Client: The target is holo-[acyl-carrier-protein] synthase from Neisseria meningitidis serogroup C / serotype 2a: MIYGIGTDIVSLKRIIRLNKKFGQAFAGRILTPEELLEFPQAGKPVNYLAKRFAAKEAFAKAVGTGIRGAVSFRNIGIGHDALGKPEFFYGPALSKWLEEQGISRVSLSMSDEEDTVLAFVVAEK

The starting nanobody, numbered sequentially like the target, is: QLQLVESGGGLVQAGGSMRLSCAASRNIIDYIMGWHRQAPGKQRELVAKIYDDLTGYADSVKGRFTISRDNTKNTVYLQMNSLKVEDTAVYYCAAEFAETDDEYWGQGTQVTVSS

The predicted pose of the binder on its target:
């Protein structure tokens, strides 16, 4: 049963400007500790940031809270399965919060073109 | 057009505090807002910037100045504490739309710190 859905569209120009203006503070705000360890090896740093920004915003919309409390940029991680498909992983506070809400699974799909990234998230209960 | 109007400037003694306000003519949520200053004979320099809850400060003001925003009032603030004579300048509010190179500037407000 669907708990909620969320979408977000992010311009790469927006991410470029924010990254230019705030530098590592921007990355530190939107990436989990695990993602920060991975980030220096990203071949396309701006795309790495944009995809995670969009996915995390869409996640927050799908669960209905927006970015607040346990639903935070630092608690919502994006990894990939063995086939390279994107999937979420969570910090402990968010994992507990999801269980408390009865959210059993959150699925992620992303698409990108030239200067735009889209994330689509479905939360199931 | 985004219009920006600064207020709150004036004369203050060194060690004192002052709060500047910048009222925007419309919603500022998607803008990088900032305070710049220009002392006589100097280049304009960034003092502080804010986007959402991300902030940045010039090294010369870290720990003394705080930028904040109130999106319900479309207003950005600069709280200036422990003011020094070197902080004497015209302070400008600026807005930059995050997705373009469009910039908007206020007319400025004078801050004078006397010893």
């Amino acid at each position: 049963m669907i708990y909620g859905i969320g979408t977000d569209i992010v311009s790469l120009k927006r991410i470029i400007r924010l990254n230019k203006k705030f530098g590592q503070a921007f990355a530190g705000r939107i990436l989990t500790p695990e993602e920060l360890l991975e980030f220096p090896q990203a071949g396309k740093p701006v795309n790495y940031l944009a995809k995670r920004f969009a996915a995390k915003e869409a996640f927050a919309k799908a669960v209905g809270t927006g970015i607040r409390g346990a639903v935070s940029f630092r608690n919502i991680g994006i990894g990939h399965d063995a086939l390279g498909k994107p999937e979420f992983f969570y910090g402990p506070a968010l994992s507990k919060w999801l269980e408390e809400q009865g959210i059993s699974r959150v699925s992620l799909s992303m698409s990108d073109e030239e200067d735009t990234v889209l994330a689509f998230v479905v939360a199931e209960k | 057009q985004l219009q920006l109007v600064e207020s709150g400037g004036g004369l203050v003694q060194a060690g004192g505090s002052m709060r500047l306000s910048c009222a925007a003519s419309r919603n500022i949520i998607d803008y990088i807002m900032g305070w710049h200053r220009q002392a006589p004979g100097k280049q304009r320099e960034l003092v502080a910037k804010i986007y959402d809850d991300l902030t940045g400060y010039a090294d010369s003001v870290k720990g003394r100045f705080t930028i904040s925003r109130d999106n319900t009032k479309n207003t950005v603030y600069l709280q200036m504490n422990s003011l020094k004579v070197e902080d004497t300048a015209v302070y400008y509010c600026a807005a930059e739309f995050a997705e373009t190179d469009d910039e908007y500037w206020g007319q400025g407000t004078q801050v004078t710190v006397s010893s």

Consultant: All structures and binding outcomes here come from computation rather than measurement.

Client: In the binder, D52 forms a salt bridge with target R29, and E99 rests against target R14. What does D52E/E99Y do?

Consultant: By the model, binding is about as likely as before, so the start remains the working design. No reliable pose emerges to interpret.

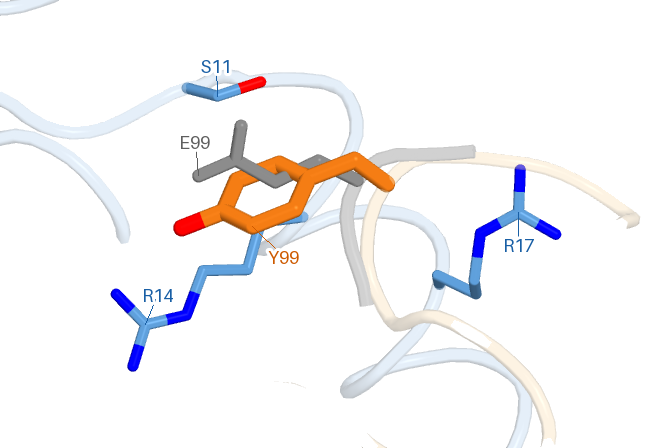
E99Y near target S11, R14 and R17, with the old side chain gray, the new one orange and target residues blue. Dashes in these pictures mark polar contacts in a single prediction; the discussion ignores those that don't recur across predictions.

Client: What about G56L/F97D/A98T? G56 grazes target F22, F97 grazes target R17, and A98 skims target K13, R14 and R17.

Consultant: This variant is slightly more likely to bind, by the model, and becomes the working design. L56 packs against target F22, while T98 meets target L18 and makes a backbone hydrogen bond to target R17, as T100 loses its own. D97 stays marginal. Added nonpolar contact may help, though no change is isolated.

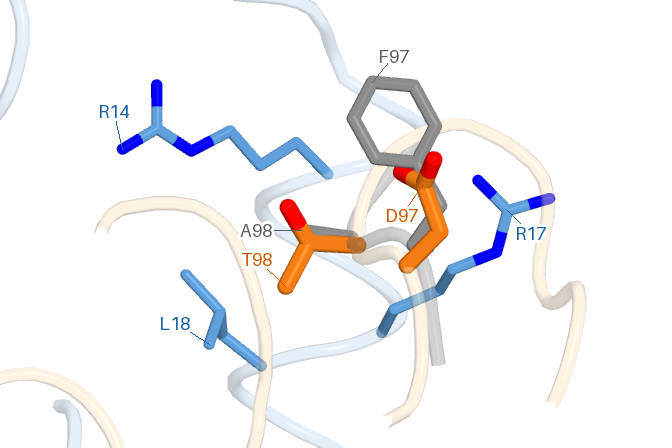
A98T and F97D with target R14, R17 and L18.

Client: Y51 hydrogen-bonds to target R14 and lies against target L18 and F22. How does Y51L fare?

Consultant: The model finds it less likely to bind, so Y51 stays. The pose is uncertain, but leucine may be a poor substitute for a broad ring here.

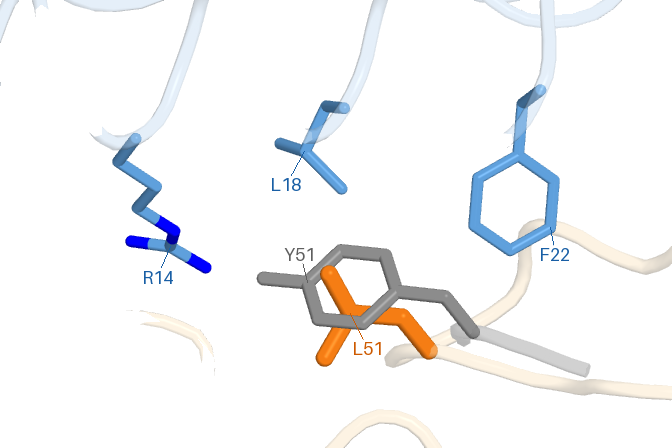
Y51L with target R14, L18 and F22.

Client: And L54I/E99Y? L54 touches target F22, A25, F26 and R29, and E99 now has a backbone hydrogen bond to target R17.

Consultant: Binding is predicted to be slightly more likely, and both changes carry forward. I54 keeps the same neighbors, Y99 lies against target R14, and T98 gains a hydrogen bond to that arginine. Aromatic rings suit arginine's flat charged group, which may contribute.

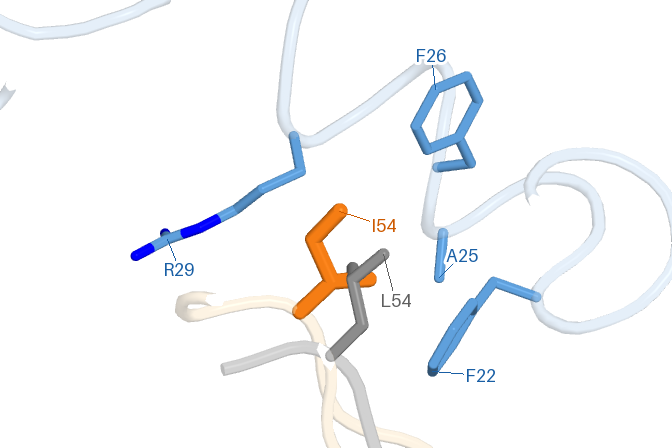
L54I with target F22, A25, F26 and R29.

Client: Y51 and Y99 both contact target R14, by hydrogen bonding and packing respectively. What happens with Y51F/Y99D?

Consultant: The modelled chance of binding hardly moves, and both tyrosines stay. F51 loses the hydrogen bond but still covers target L18 and F22. D99 only brushes target R14, while D52 gains a salt bridge to target R29. Set beside Y51L, this suggests that Y51's ring matters more than its hydroxyl.

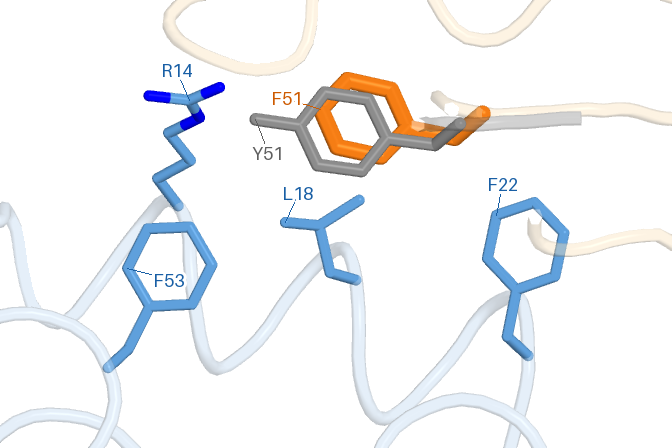
Y51F with target R14, L18, F22 and F53.

Client: K49 hydrogen-bonds to target K21's backbone and touches target F22, while D53 pairs with target R29. What of K49Y/D53Y?

Consultant: It is less likely to bind, by the model, and is dropped. Y49 still engages target K21 and F22. Y53 trades the salt bridge for a backbone hydrogen bond and reaches target I67 and F73. However, D30 and T98 lose their bonds to target R14, and D52 nears the like-charged target E57, so poorer electrostatics may be responsible.

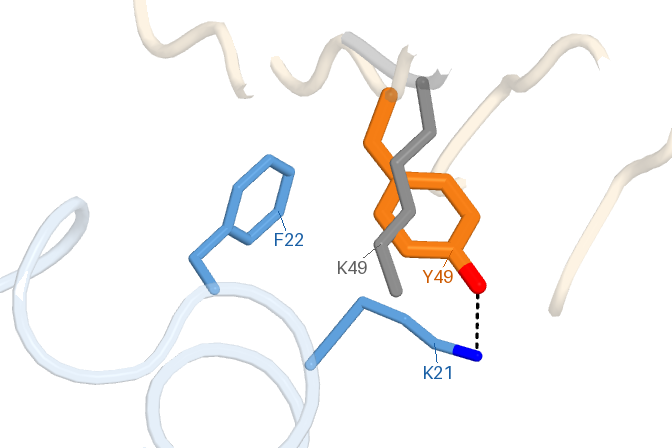
K49Y with target K21 and F22.

Client: How about I54L/D101A? I54 sits among target F22, A25, F26 and R29, and D101 forms a salt bridge with target R17.

Consultant: The model rates binding about equally likely, so the working design stands. L54 keeps those neighbors, and A101 touches target R17 without the charge pair. A salt bridge gained between D52 and target R29 may compensate.

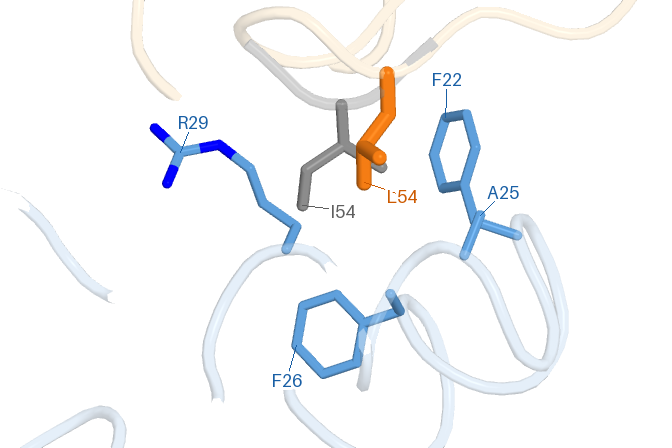
I54L amid target F22, A25, F26 and R29.

Client: And I54L/T98S/Y99W? I54 occupies that same patch, T98 hydrogen-bonds to target R14 and touches target L18, and Y99 leans on target R14.

Consultant: Binding becomes less likely, by the model, and none is kept. There is no dependable pose to explain why. Since L54 is tolerated in other variants, suspicion falls on the two CDR3 changes.

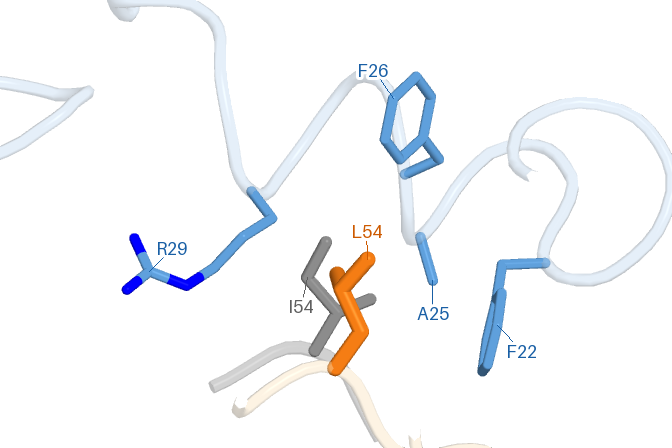
I54L beside target F22, A25, F26 and R29.

Client: D97 only skims target R17, while T98 and Y99 flank target R14. What does D97P/T98S/Y99S give?

Consultant: It is about as likely to bind, by the model, and is not adopted. P97 stays peripheral, and both serines make backbone hydrogen bonds to target R17. These perhaps offset the bonds lost from D30 and Y51 to target R14 and from D53 to target R29.

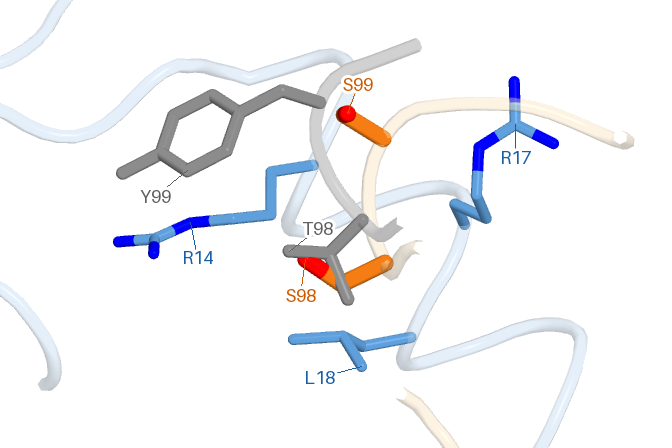
T98S and Y99S with target R14, R17 and L18.

Client: D52 now just brushes target F73, and T100 has no lasting contact. What about D52E/T100S?

Consultant: This variant is more likely to bind, by the model, and becomes the working design. E52 lies against target I67 and F73, and S100 makes a backbone hydrogen bond to target R17. D53 gives up its salt bridge and meets target I67, while I54 leaves target A25 and gains target I30 and F73. This wider hydrophobic contact plausibly outweighs E52's closeness to the acidic target E57, though either change could contribute.

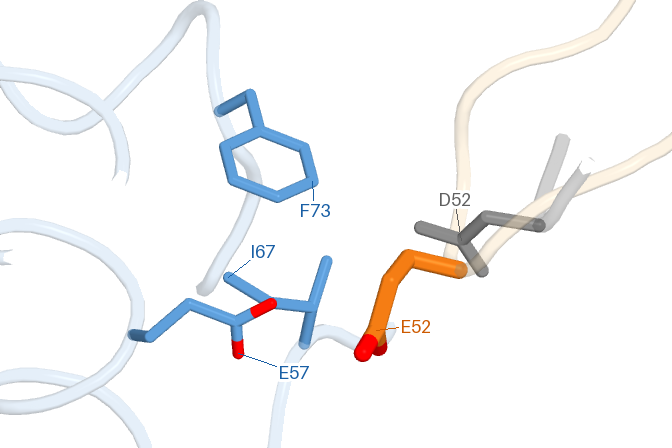
D52E with target E57, I67 and F73.

Client: T98 contacts target R14, R17 and L18, and Y99 rests on target R14. How does T98A/Y99E do?

Consultant: The model makes it less likely to bind, so it is set aside. A98 keeps only its packing with target R14, and E99 touches that arginine and hydrogen-bonds to target S11. Y51 also loses its bond to target R14 and its contact with target F53. Those losses may outweigh new salt bridges elsewhere.

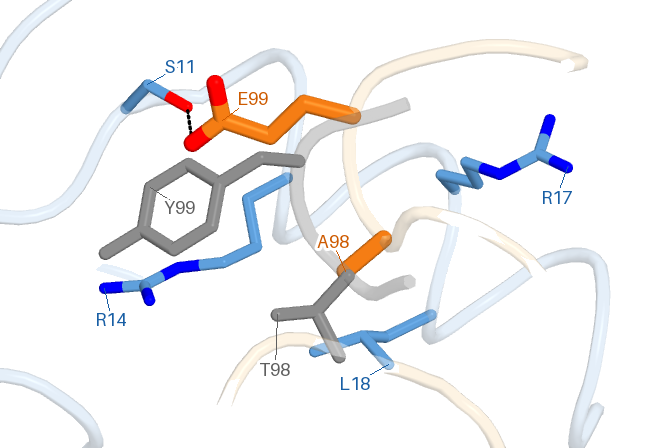
T98A and Y99E with target S11, R14, R17 and L18.

Client: And I32F/D53L? I32 nestles among target L18, K21 and F22. D53 touches target I67, S72 and F73, hydrogen-bonding to the last one's backbone.

Consultant: Binding is far less likely, by the model, and neither change stays. No trustworthy pose results. Phenylalanine could crowd the target helix, and leucine's side chain cannot hydrogen-bond, but both explanations are conjecture.

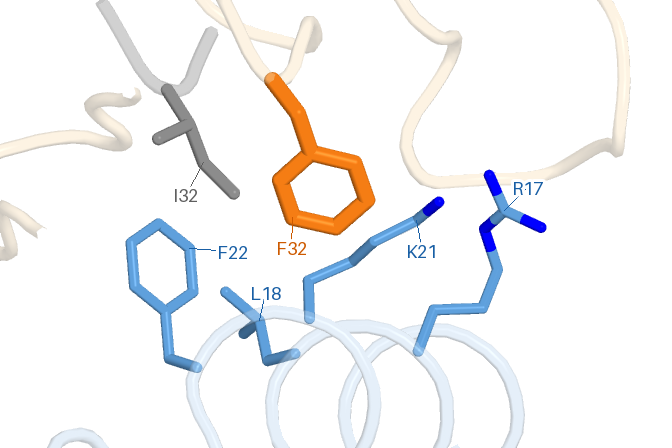
I32F with target R17, L18, K21 and F22.

Client: What about E52D/Y99F, where E52 meets target I67 and F73, and Y99 meets target R14?

Consultant: It is predicted to be less likely to bind, and is discarded. F99 keeps its contact, but D52 loses both hydrophobic partners while remaining near target E57. D53 and I54 also shed contacts. The shorter acid seemingly retains the repulsion without the packing.

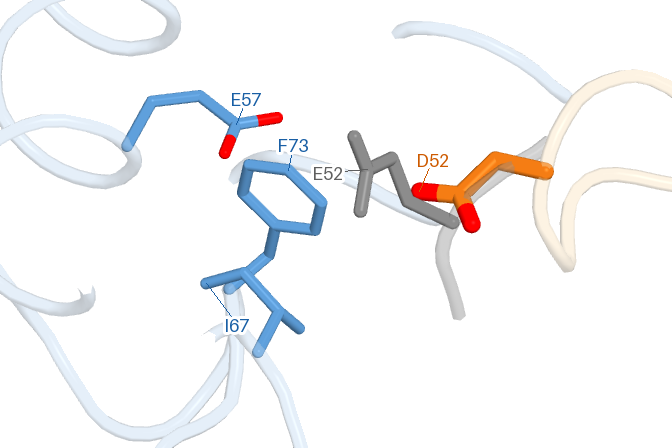
E52D with target E57, I67 and F73.

Client: With Y99 against target R14, what does Y99E do alone?

Consultant: By the model, binding is less likely, so Y99 remains. E99 touches target R14 and hydrogen-bonds to target S11, but D30 and T98 lose their bonds to target R14, and T98 leaves target L18. Disturbed neighbors seem a better explanation than charge alone, since the variant carrying D99 holds level.

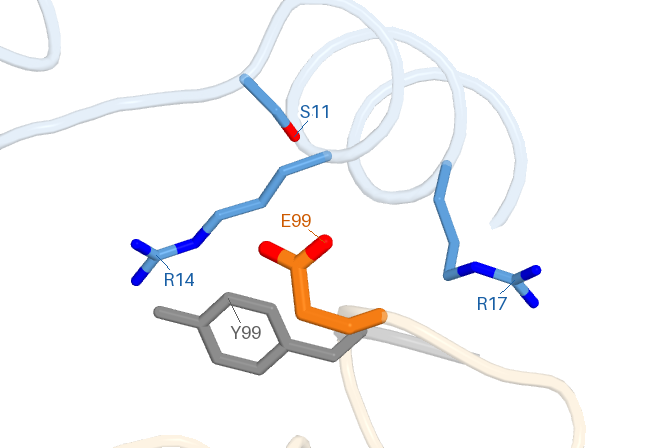
Y99E with target S11, R14 and R17.

Client: T55 makes a backbone hydrogen bond to target R29. What happens with T55E?

Consultant: It is slightly more likely to bind, by the model, and joins the working design. E55 makes the same backbone bond, so the contacts do not explain the gain.

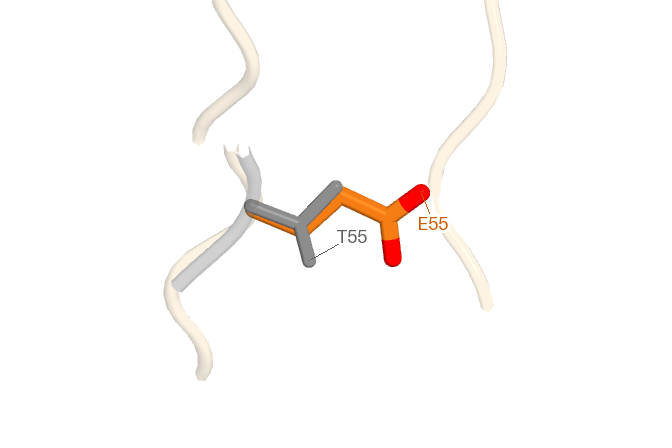
T55E, with no target residue near enough to draw.

Client: And E52N/E55W/S100D? E52 touches target I67 and F73, while E55 and S100 have backbone hydrogen bonds to target R29 and R17 respectively.

Consultant: The model finds this far less likely to bind, and the working design stands. N52 hydrogen-bonds to target E57 but loses its packing, W55 rests on target R29 without the backbone bond, and D100 keeps its bond. D53 and I54 lose contacts with target F73, and T98 with target L18. Relieving the repulsion apparently cannot repay these losses, though no single change can be blamed.

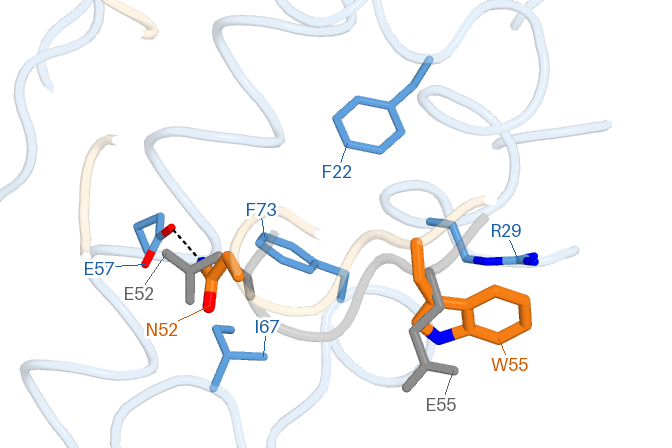
E52N and E55W with target F22, R29, E57, I67 and F73.

Client: Which design comes out best overall?

Consultant: The one carrying D52E/L54I/T55E/G56L/F97D/A98T/E99Y/T100S. By the model, it is far more likely to bind than the start, with moderate confidence in its interface. Its sequence is: QLQLVESGGGLVQAGGSMRLSCAASRNIIDYIMGWHRQAPGKQRELVAKIYEDIELYADSVKGRFTISRDNTKNTVYLQMNSLKVEDTAVYYCAAEDTYSDDEYWGQGTQVTVSS

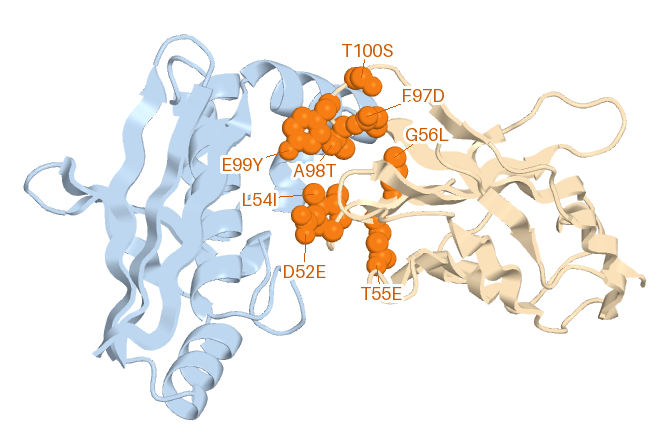
The final complex, with the target pale blue, the binder pale orange and side chains that differ from the start as orange spheres.

Client: What does this target want from a binder?

Consultant: The predictions favor nonpolar cover around target L18 and F22, supplied by binder I32, L56 and an aromatic ring at 51. They also favor a CDR2 that reaches target I30, I67 and F73, using glutamate at 52, a hydrogen-bonding aspartate at 53 and a branched aliphatic residue at 54.

Polar contacts complete the predicted interface. Binder D30, Y51, T98 and Y99 surround target R14, binder T98, S100 and D101 engage target R17, and binder K49 and E96 hold target K21.

The predictions argue against Y51L and Y99E individually, and most strongly against the combinations I32F/D53L and E52N/E55W/S100D. They generally favor preserving the packing over adding an isolated hydrogen bond or salt bridge at its expense.